The binder in these designs covered a surface of helices, strands and loops on a putative acyl-CoA N-acyltransferase from Gammaproteobacteria. It was a nanobody of 120 residues, with the binding loops CDR1, CDR2 and CDR3. All structures and outcomes here were computed, and none was measured.

Target sequence: MQVSLKPMNEEKFREYLNLAIPTYTKNNIESGRWDENGSLEKSKKEYDHLLPEGLESKNNYLFNVIEHNNNNNVGYIWVKVDSKSAFIYDIGIFEDYRRKGYAKSALNLIEGVVAKLGVTSIGLHVFHQNSGAQDLYNNLGYQVVSHNMCKVIST

Starting nanobody: QVQLQESGGGLVQAGGSLRLSCAASGSISSFSSVDWDRQAPGKQRELVATIYSSGGTIYADSVKGRFTISRDNAKNTVYLQMNSLKPEDTAVYYCNAVRLYSLNNPIDYWGQGTQVTVSS

Predicted complex (target, then binder):
């Protein structure tokens, strides 16, 4: 599989937000972190906080994943850089293009991108329940640095 | 390991004011946001106000114009100024600090809560 990372333009950024904001809202409601009232407004304000100048926001790099056979936009990746560390804030492959190795390729390419910025480590966070993503990251050389654990003790 | 401690609750007459404090054991500038939530007996916990690290704020409709959230980074403390209190504001008030490593993995830290009782 051969892909490249192309910086989002304003049109692609608008398309990304139209997808990402409702998805982020839904995930926070379903996880029980937010109630339904006012949650879309809260999600929009969180994106305004995270990207105060949109695509021009300092230390935030947003790319489309472009596959070379047909030049299709197959996904996106957003990385934030803080000094010598980078974190993958969001990564996704559009449903019709999944299970073709595009996510693996994008993750390999982003390492080169952030290395040119002086980054020496790249991190991410994955839910324990997402064993497929954990396997992917392990195969790419990511190592677990911590666990966040809880125990229900009531009732 | 972050610990949050609420204080400033108590009994107050309707129309009165209280100021709640949420003191953090670490730097509050490392959190993407701090929320105040409340839970009345027999009811679900609800959002009252949010302050983001950028200074932006959100308020529930029921408290707009009466409550003000603010922070003091030097004291690692977030405040909730509650004015024109009503009996329906009676609840346990919790602070919730959020560290956002990625959009899919927020980490929540909760205080133990402080009781606010508004008498008619």
């Amino acid at each position: 599989m051969q892909v490249s990372l192309k910086p989002m333009n304003e049109e692609k950024f608008r398309e990304y937000l139209n997808l990402a904001i409702p998805t982020y809202t839904k995930n926070n409601i379903e996880s029980g972190r937010w109630d339904e009232n006012g949650s879309l407004e809260k999600s929009k304000k969180e994106y305004d906080h995270l990207l105060p100048e949109g695509l021009e926001s300092k230390n935030n790099y947003l790319f489309n994943v472009i596959e070379h056979n047909n030049n299709n936009n197959v996904g996106y990746i957003w990385v934030k850089v803080d000094s010598k560390s980078a974190f993958i804030y969001d990564i996704g492959i559009f449903e019709d293009y999944r299970r073709k190795g595009y996510a693996k390729s994008a993750l390999n390419l982003i390492e080169g991108v952030v290395a040119k910025l002086g980054v020496t480590s790249i991190g991410l966070h994955v839910f324990h329940q997402n064993s497929g993503a954990q396997d992917l990251y392990n195969n790419l050389g990511y190592q677990v640095v911590s666990h966040n654990m809880c125990k229900v003790i009531s009732t | 390991q972050v610990q949050l401690q609420e204080s400033g609750g108590g009994l107050v007459q309707a129309g009165g004011s209280l100021r709640l404090s949420c003191a953090a054991s670490g730097s509050i500038s490392s959190f993407s946001s701090v929320d105040w939530d409340r839970q009345a007996p027999g009811k679900q916990r609800e959002l009252v106000a949010t302050i983001y690290s950028s200074g932006g704020t959100i308020y529930a409709d029921s408290v707009k114009g009466r409550f003000t959230i603010s922070r003091d980074n030097a004291k690692n403390t977030v405040y909730l100024q509650m004015n024109s209190l009503k009996p329906e504001d009676t609840a346990v008030y919790y602070c919730n600090a959020v560290r956002l490593y990625s959009l899919n993995n927020p980490i929540d830290y909760w205080g133990q809560g402080t009781q606010v009782t508004v008498s008619s």

Residues are numbered sequentially along each chain, not by an antibody scheme. Each variant was made from the best design so far, called the baseline, and compared with it.

## Variant 1: positions 53 and 54

The first edits were serine 53 to leucine and serine 54 to isoleucine, in CDR2. The starting design could not be placed reliably on the target, so neither serine had known partners. For the binder carrying these edits, predicted association was disfavored relative to the baseline. Its placement was also uncertain, leaving no contacts to explain the result.

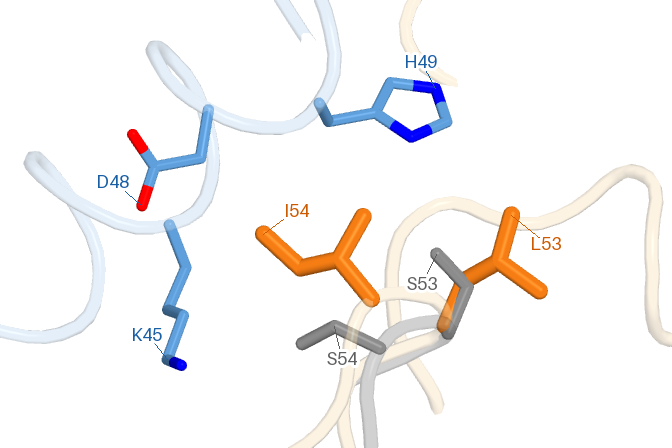
Serine 53 to leucine and serine 54 to isoleucine are shown near the target's Lys45, Asp48 and His49, with old side chains gray, new ones orange and target residues blue. Each close-up shows one of several predicted models, with close polar atoms joined by dashes; the text goes by what most predictions agree on, which may be fewer bonds.

## Variant 2: positions 53 and 101

This variant paired serine 53 to threonine with tyrosine 101 to glycine in CDR3, again without known contacts. Predicted affinity fell. No dependable pose emerged to show why, and the starting design remained the baseline.

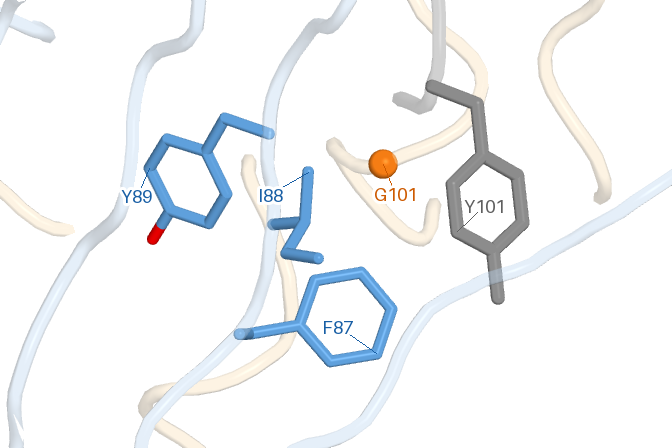
Tyrosine 101 to glycine is shown near the target's Phe87, Ile88 and Tyr89.

## Variant 3: positions 58 and 106

Next came isoleucine 58 to valine in CDR2 and proline 106 to tyrosine in CDR3, both still without assigned partners. The predicted binding outlook was positive, and both edits were kept. The binder now settled into a credible pose, with Val58 against the target's Glu41 and Tyr106 against its Arg33. An aromatic ring can lie favorably along an arginine, but either edit could have driven the gain.

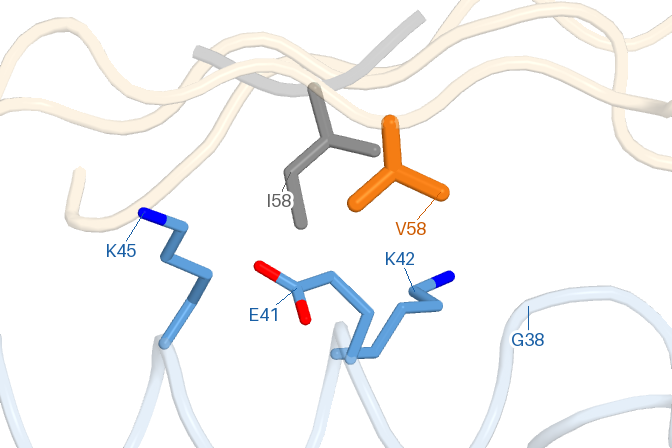
Isoleucine 58 to valine is shown with the target's Gly38, Glu41, Lys42 and Lys45.

## Variant 4: positions 98 and 101

In CDR3, the edits were valine 98 to tryptophan and tyrosine 101 to alanine. Val98 had grazed the target's Arg33, and Tyr101 had shared a backbone hydrogen bond with its Tyr89. Modelled association was strongly disfavored, and the pose became unreliable. Crowding by tryptophan or loss of the tyrosine ring might have been responsible.

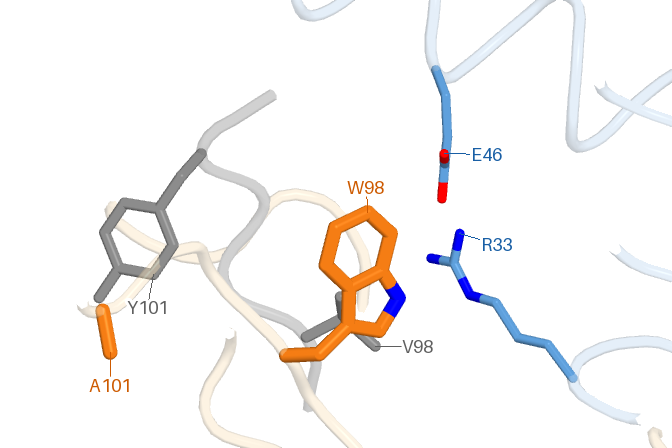
Valine 98 to tryptophan and tyrosine 101 to alanine are overlaid on the baseline pose, with the target's Arg33 and Glu46.

## Variant 5: positions 52 and 102

Tyrosine 52 to phenylalanine in CDR2 came with serine 102 to glycine in CDR3. Tyr52 had rested on the target's Lys45, and Ser102 on its Phe87 and Tyr89. Computed affinity rose, making this the baseline. Phe52 now lay against the target's Lys42 as well as Lys45, while Gly102 only brushed Leu50 and Tyr89. The nonpolar ring may have suited the lysines' hydrocarbon stems, or glycine may have let the loop fit more easily.

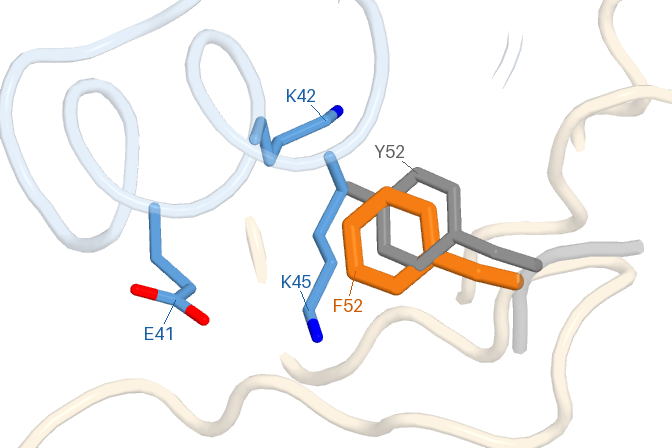
Tyrosine 52 to phenylalanine is shown with the target's Glu41, Lys42 and Lys45.

## Variant 6: positions 100 and 104

The CDR3 edits were leucine 100 to asparagine and asparagine 104 to valine. Leu100 had nestled against the target's Glu46, His49 and Leu50, and Asn104 against its Tyr24 and Phe127. The predicted outlook was strongly negative. No trustworthy pose remained. One edit gave up nonpolar packing and the other a polar amide, and either loss could have mattered.

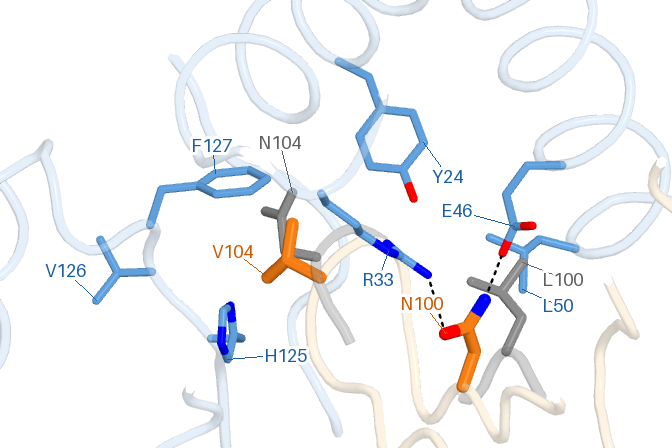
Leucine 100 to asparagine and asparagine 104 to valine are shown with target residues including Tyr24, Glu46, Leu50 and Phe127.

## Variant 7: position 53

Serine 53 to threonine was now tried alone. Ser53 had hydrogen-bonded to the target's His49. Predicted association was on par with the baseline, which stayed in place. Thr53 made only glancing contact with His49, suggesting that the hydrogen bond contributed little.

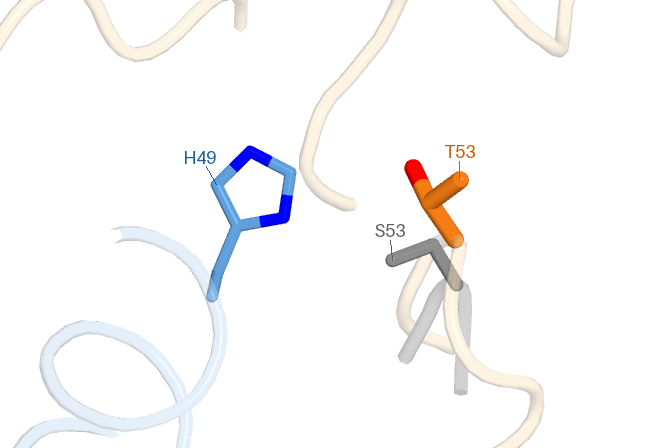
Serine 53 to threonine is shown beside the target's His49.

## Variant 8: position 103

The edit was leucine 103 to proline. In CDR3, Leu103 had sat among the target's Tyr24, Tyr47, Leu50, Trp78 and Asp90. Predicted affinity rose, and proline was carried forward. Pro103 occupied the same pocket, touching Tyr89 in place of Asp90. Proline packs well against aromatic rings and restricts the backbone, so it may have both fitted the pocket and steadied the loop. Elsewhere, the target's His49 switched its hydrogen bond from the binder's Ser53 to Ser32.

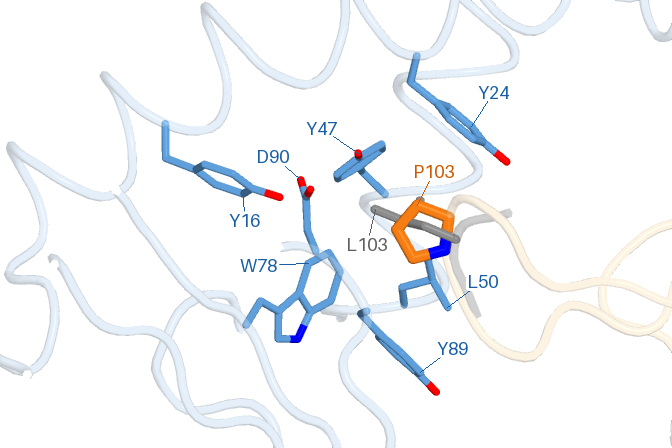
Leucine 103 to proline is shown among target residues including Tyr24, Tyr47, Trp78 and Tyr89.

## Variant 9: position 104

Asparagine 104 to leucine changed a residue that had leaned on the target's Phe127. The computed binding outlook was negative. Leu104 lay instead against the target's Asp90, and the backbone hydrogen bond between the binder's Tyr101 and the target's Tyr89 disappeared. Leucine cannot hydrogen-bond through its side chain, which probably made it a poor neighbor for a carboxylate.

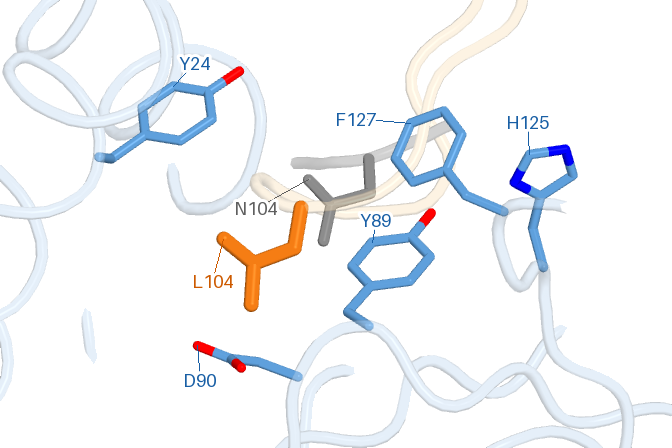
Asparagine 104 to leucine is shown with the target's Tyr24, Tyr89, Asp90, His125 and Phe127.

## Variant 10: position 105

Asparagine 105 to phenylalanine altered a CDR3 residue that had touched the target's Phe87. Modelled association was favored, and this variant became the baseline. Phe105 met the target's His125, while the binder's Tyr101 took over Phe87 and gave up its backbone bond to Tyr89. The binder's Thr50 also gained a hydrogen bond to the target's Lys42. Broader ring-to-ring packing plausibly outweighed the contacts lost.

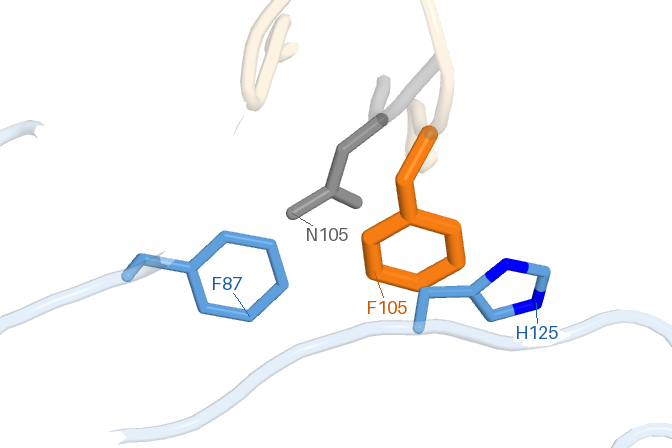
Asparagine 105 to phenylalanine is shown with the target's Phe87 and His125.

## Variant 11: position 101

The edit was tyrosine 101 to isoleucine, at the ring resting on the target's Phe87. Predicted affinity fell sharply. Ile101 scarcely reached Phe87 or Tyr89, and the binder's framework Arg45 lost its hydrogen bond to the backbone of the target's Arg33. A branched side chain apparently could not replace the flat ring, consistent with the earlier paired variants carrying glycine or alanine here.

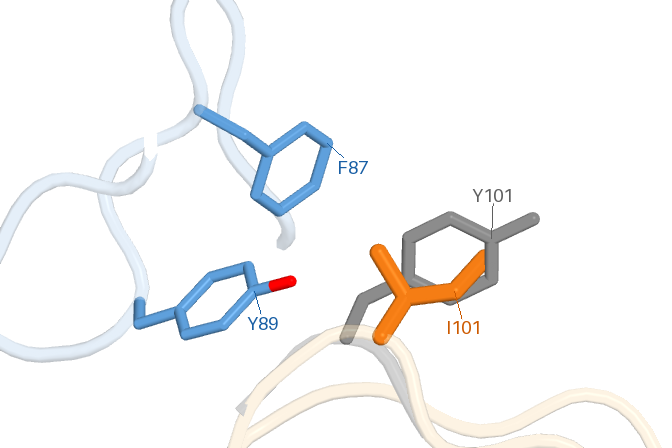
Tyrosine 101 to isoleucine is shown with the target's Phe87 and Tyr89.

## Variant 12: positions 35 and 52

Aspartate 35 to threonine in CDR1 accompanied phenylalanine 52 to glutamine. The binder's Asp35 had formed a salt bridge with the target's Lys42, and Phe52 had covered its Lys45, Glu46 and His49. The predicted outlook was strongly negative. Thr35 found no lasting partner, and Gln52 only skimmed Lys45. The framework residues Arg45 and Leu47 also lost their hydrogen bonds to the target's loop at Gly32, Arg33 and Asp35. Removing the charge, the ring or both probably loosened this side of the interface.

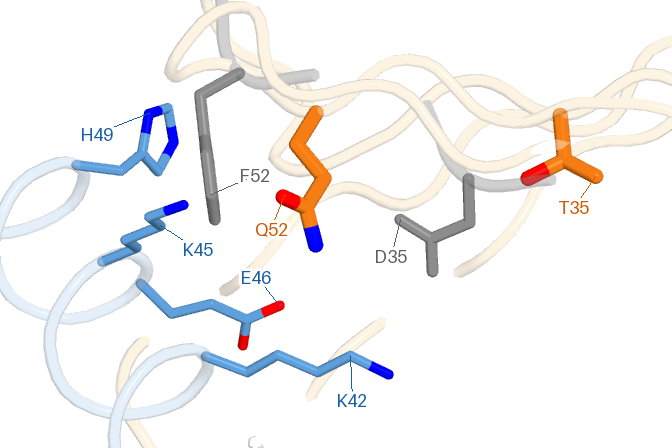
Aspartate 35 to threonine and phenylalanine 52 to glutamine are shown with the target's Lys42, Lys45, Glu46 and His49.

## Variant 13: positions 103 and 106

The edits were proline 103 to leucine and tyrosine 106 to glutamine. Pro103 had filled the target's aromatic pocket, and Tyr106 had lain along its Arg33. Computed association was strongly disfavored, despite new hydrogen bonds from Leu103 to the target's Tyr89 backbone and from Gln106 to its Arg33. The binder's Asn104 and Arg45 lost their bonds to the target's backbone. Leucine had already trailed proline in variant 8, so it probably contributed, while glutamine's share was unresolved.

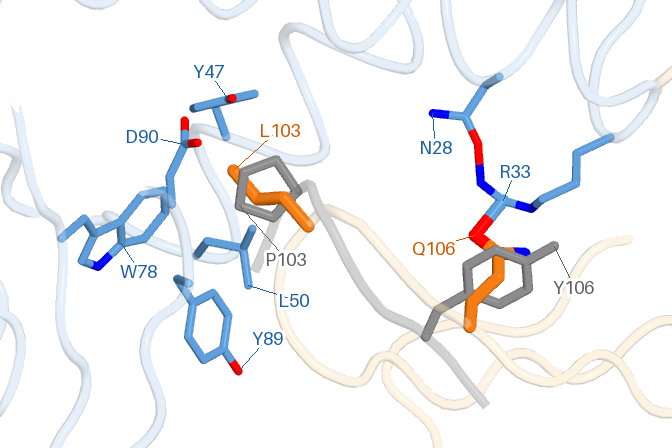
Proline 103 to leucine and tyrosine 106 to glutamine are shown with target residues including Arg33, Tyr47, Trp78 and Tyr89.

## Variant 14: positions 52 and 102

Phenylalanine 52 to leucine was combined with glycine 102 to threonine. Phe52 had spanned the target's Lys45, Glu46 and His49, while Gly102 had lightly touched its Leu50 and Tyr89. Predicted affinity dropped steeply. Leu52 retained only Lys45, and Thr102 pressed against the target's Phe87 and Tyr89. New hydrogen bonds appeared in CDR2 and CDR3, but those of the framework's Arg45 and Leu47 vanished. Either lost coverage or added bulk may have shifted the binder.

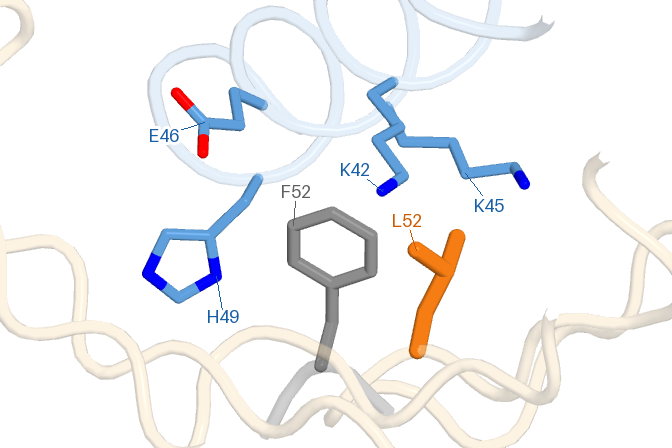
Phenylalanine 52 to leucine is shown with the target's Lys42, Lys45, Glu46 and His49.

## Variant 15: position 100

Leucine 100 to tyrosine changed a side chain seated on the target's Glu46 and Leu50. The modelled binding outlook was strongly negative. Tyr100 hydrogen-bonded to Glu46 but left Leu50, and the binder's Arg45 lost its hold on the target's Gly32 and Arg33. As with asparagine earlier, a more polar replacement may have spoiled leucine's nonpolar fit.

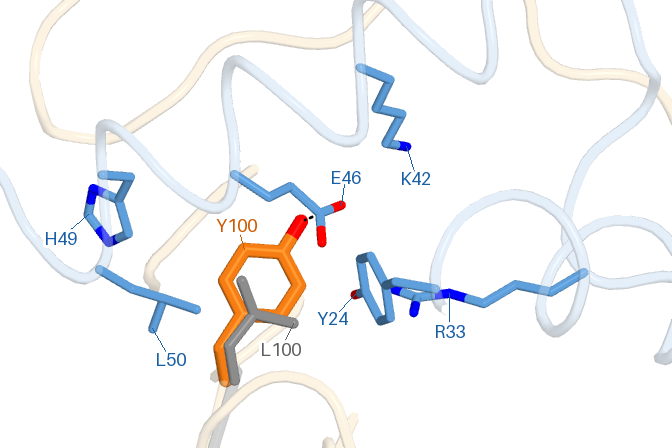
Leucine 100 to tyrosine is shown with target residues including Arg33, Glu46, His49 and Leu50.

## What the predictions favored

The best design was variant 10, predicted to bind far better than the start and with a confidently modelled interface. It carried the edits to Phe52, Val58, Gly102, Pro103, Phe105 and Tyr106.

Final sequence: QVQLQESGGGLVQAGGSLRLSCAASGSISSFSSVDWDRQAPGKQRELVATIFSSGGTVYADSVKGRFTISRDNAKNTVYLQMNSLKPEDTAVYYCNAVRLYGPNFYIDYWGQGTQVTVSS

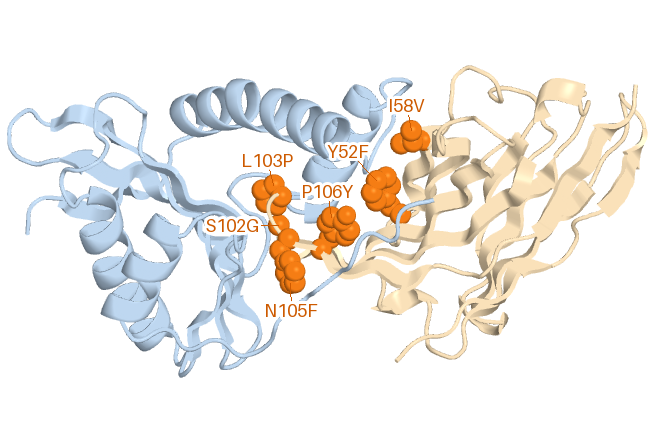
The final complex is shown with the target pale blue, the binder pale orange and side chains that differ from the start as orange spheres.

In CDR3, the predictions favored leucine at 100 against the target's Leu50, tyrosine at 101 on Phe87, proline at 103 in the aromatic pocket, and phenylalanine at 105 on His125. They preferred asparagine to leucine at 104, where it finally hydrogen-bonded to the target's Asp90 and Tyr89 backbone.

Support for the binder's Gly102, Tyr106, Phe52, Val58 and Asp35 came only from paired edits. The last three supplied a ring, a small nonpolar group and a negative charge to the target's helix around Lys42 and Lys45. Position 53 accepted serine or threonine.

The predictions argued against trading these rings and close nonpolar fits for extra hydrogen bonds. They also argued for leaving the framework's grip undisturbed, since the most damaging variants that retained a pose all broke the bond between the binder's Arg45 and the backbone of the target's Arg33.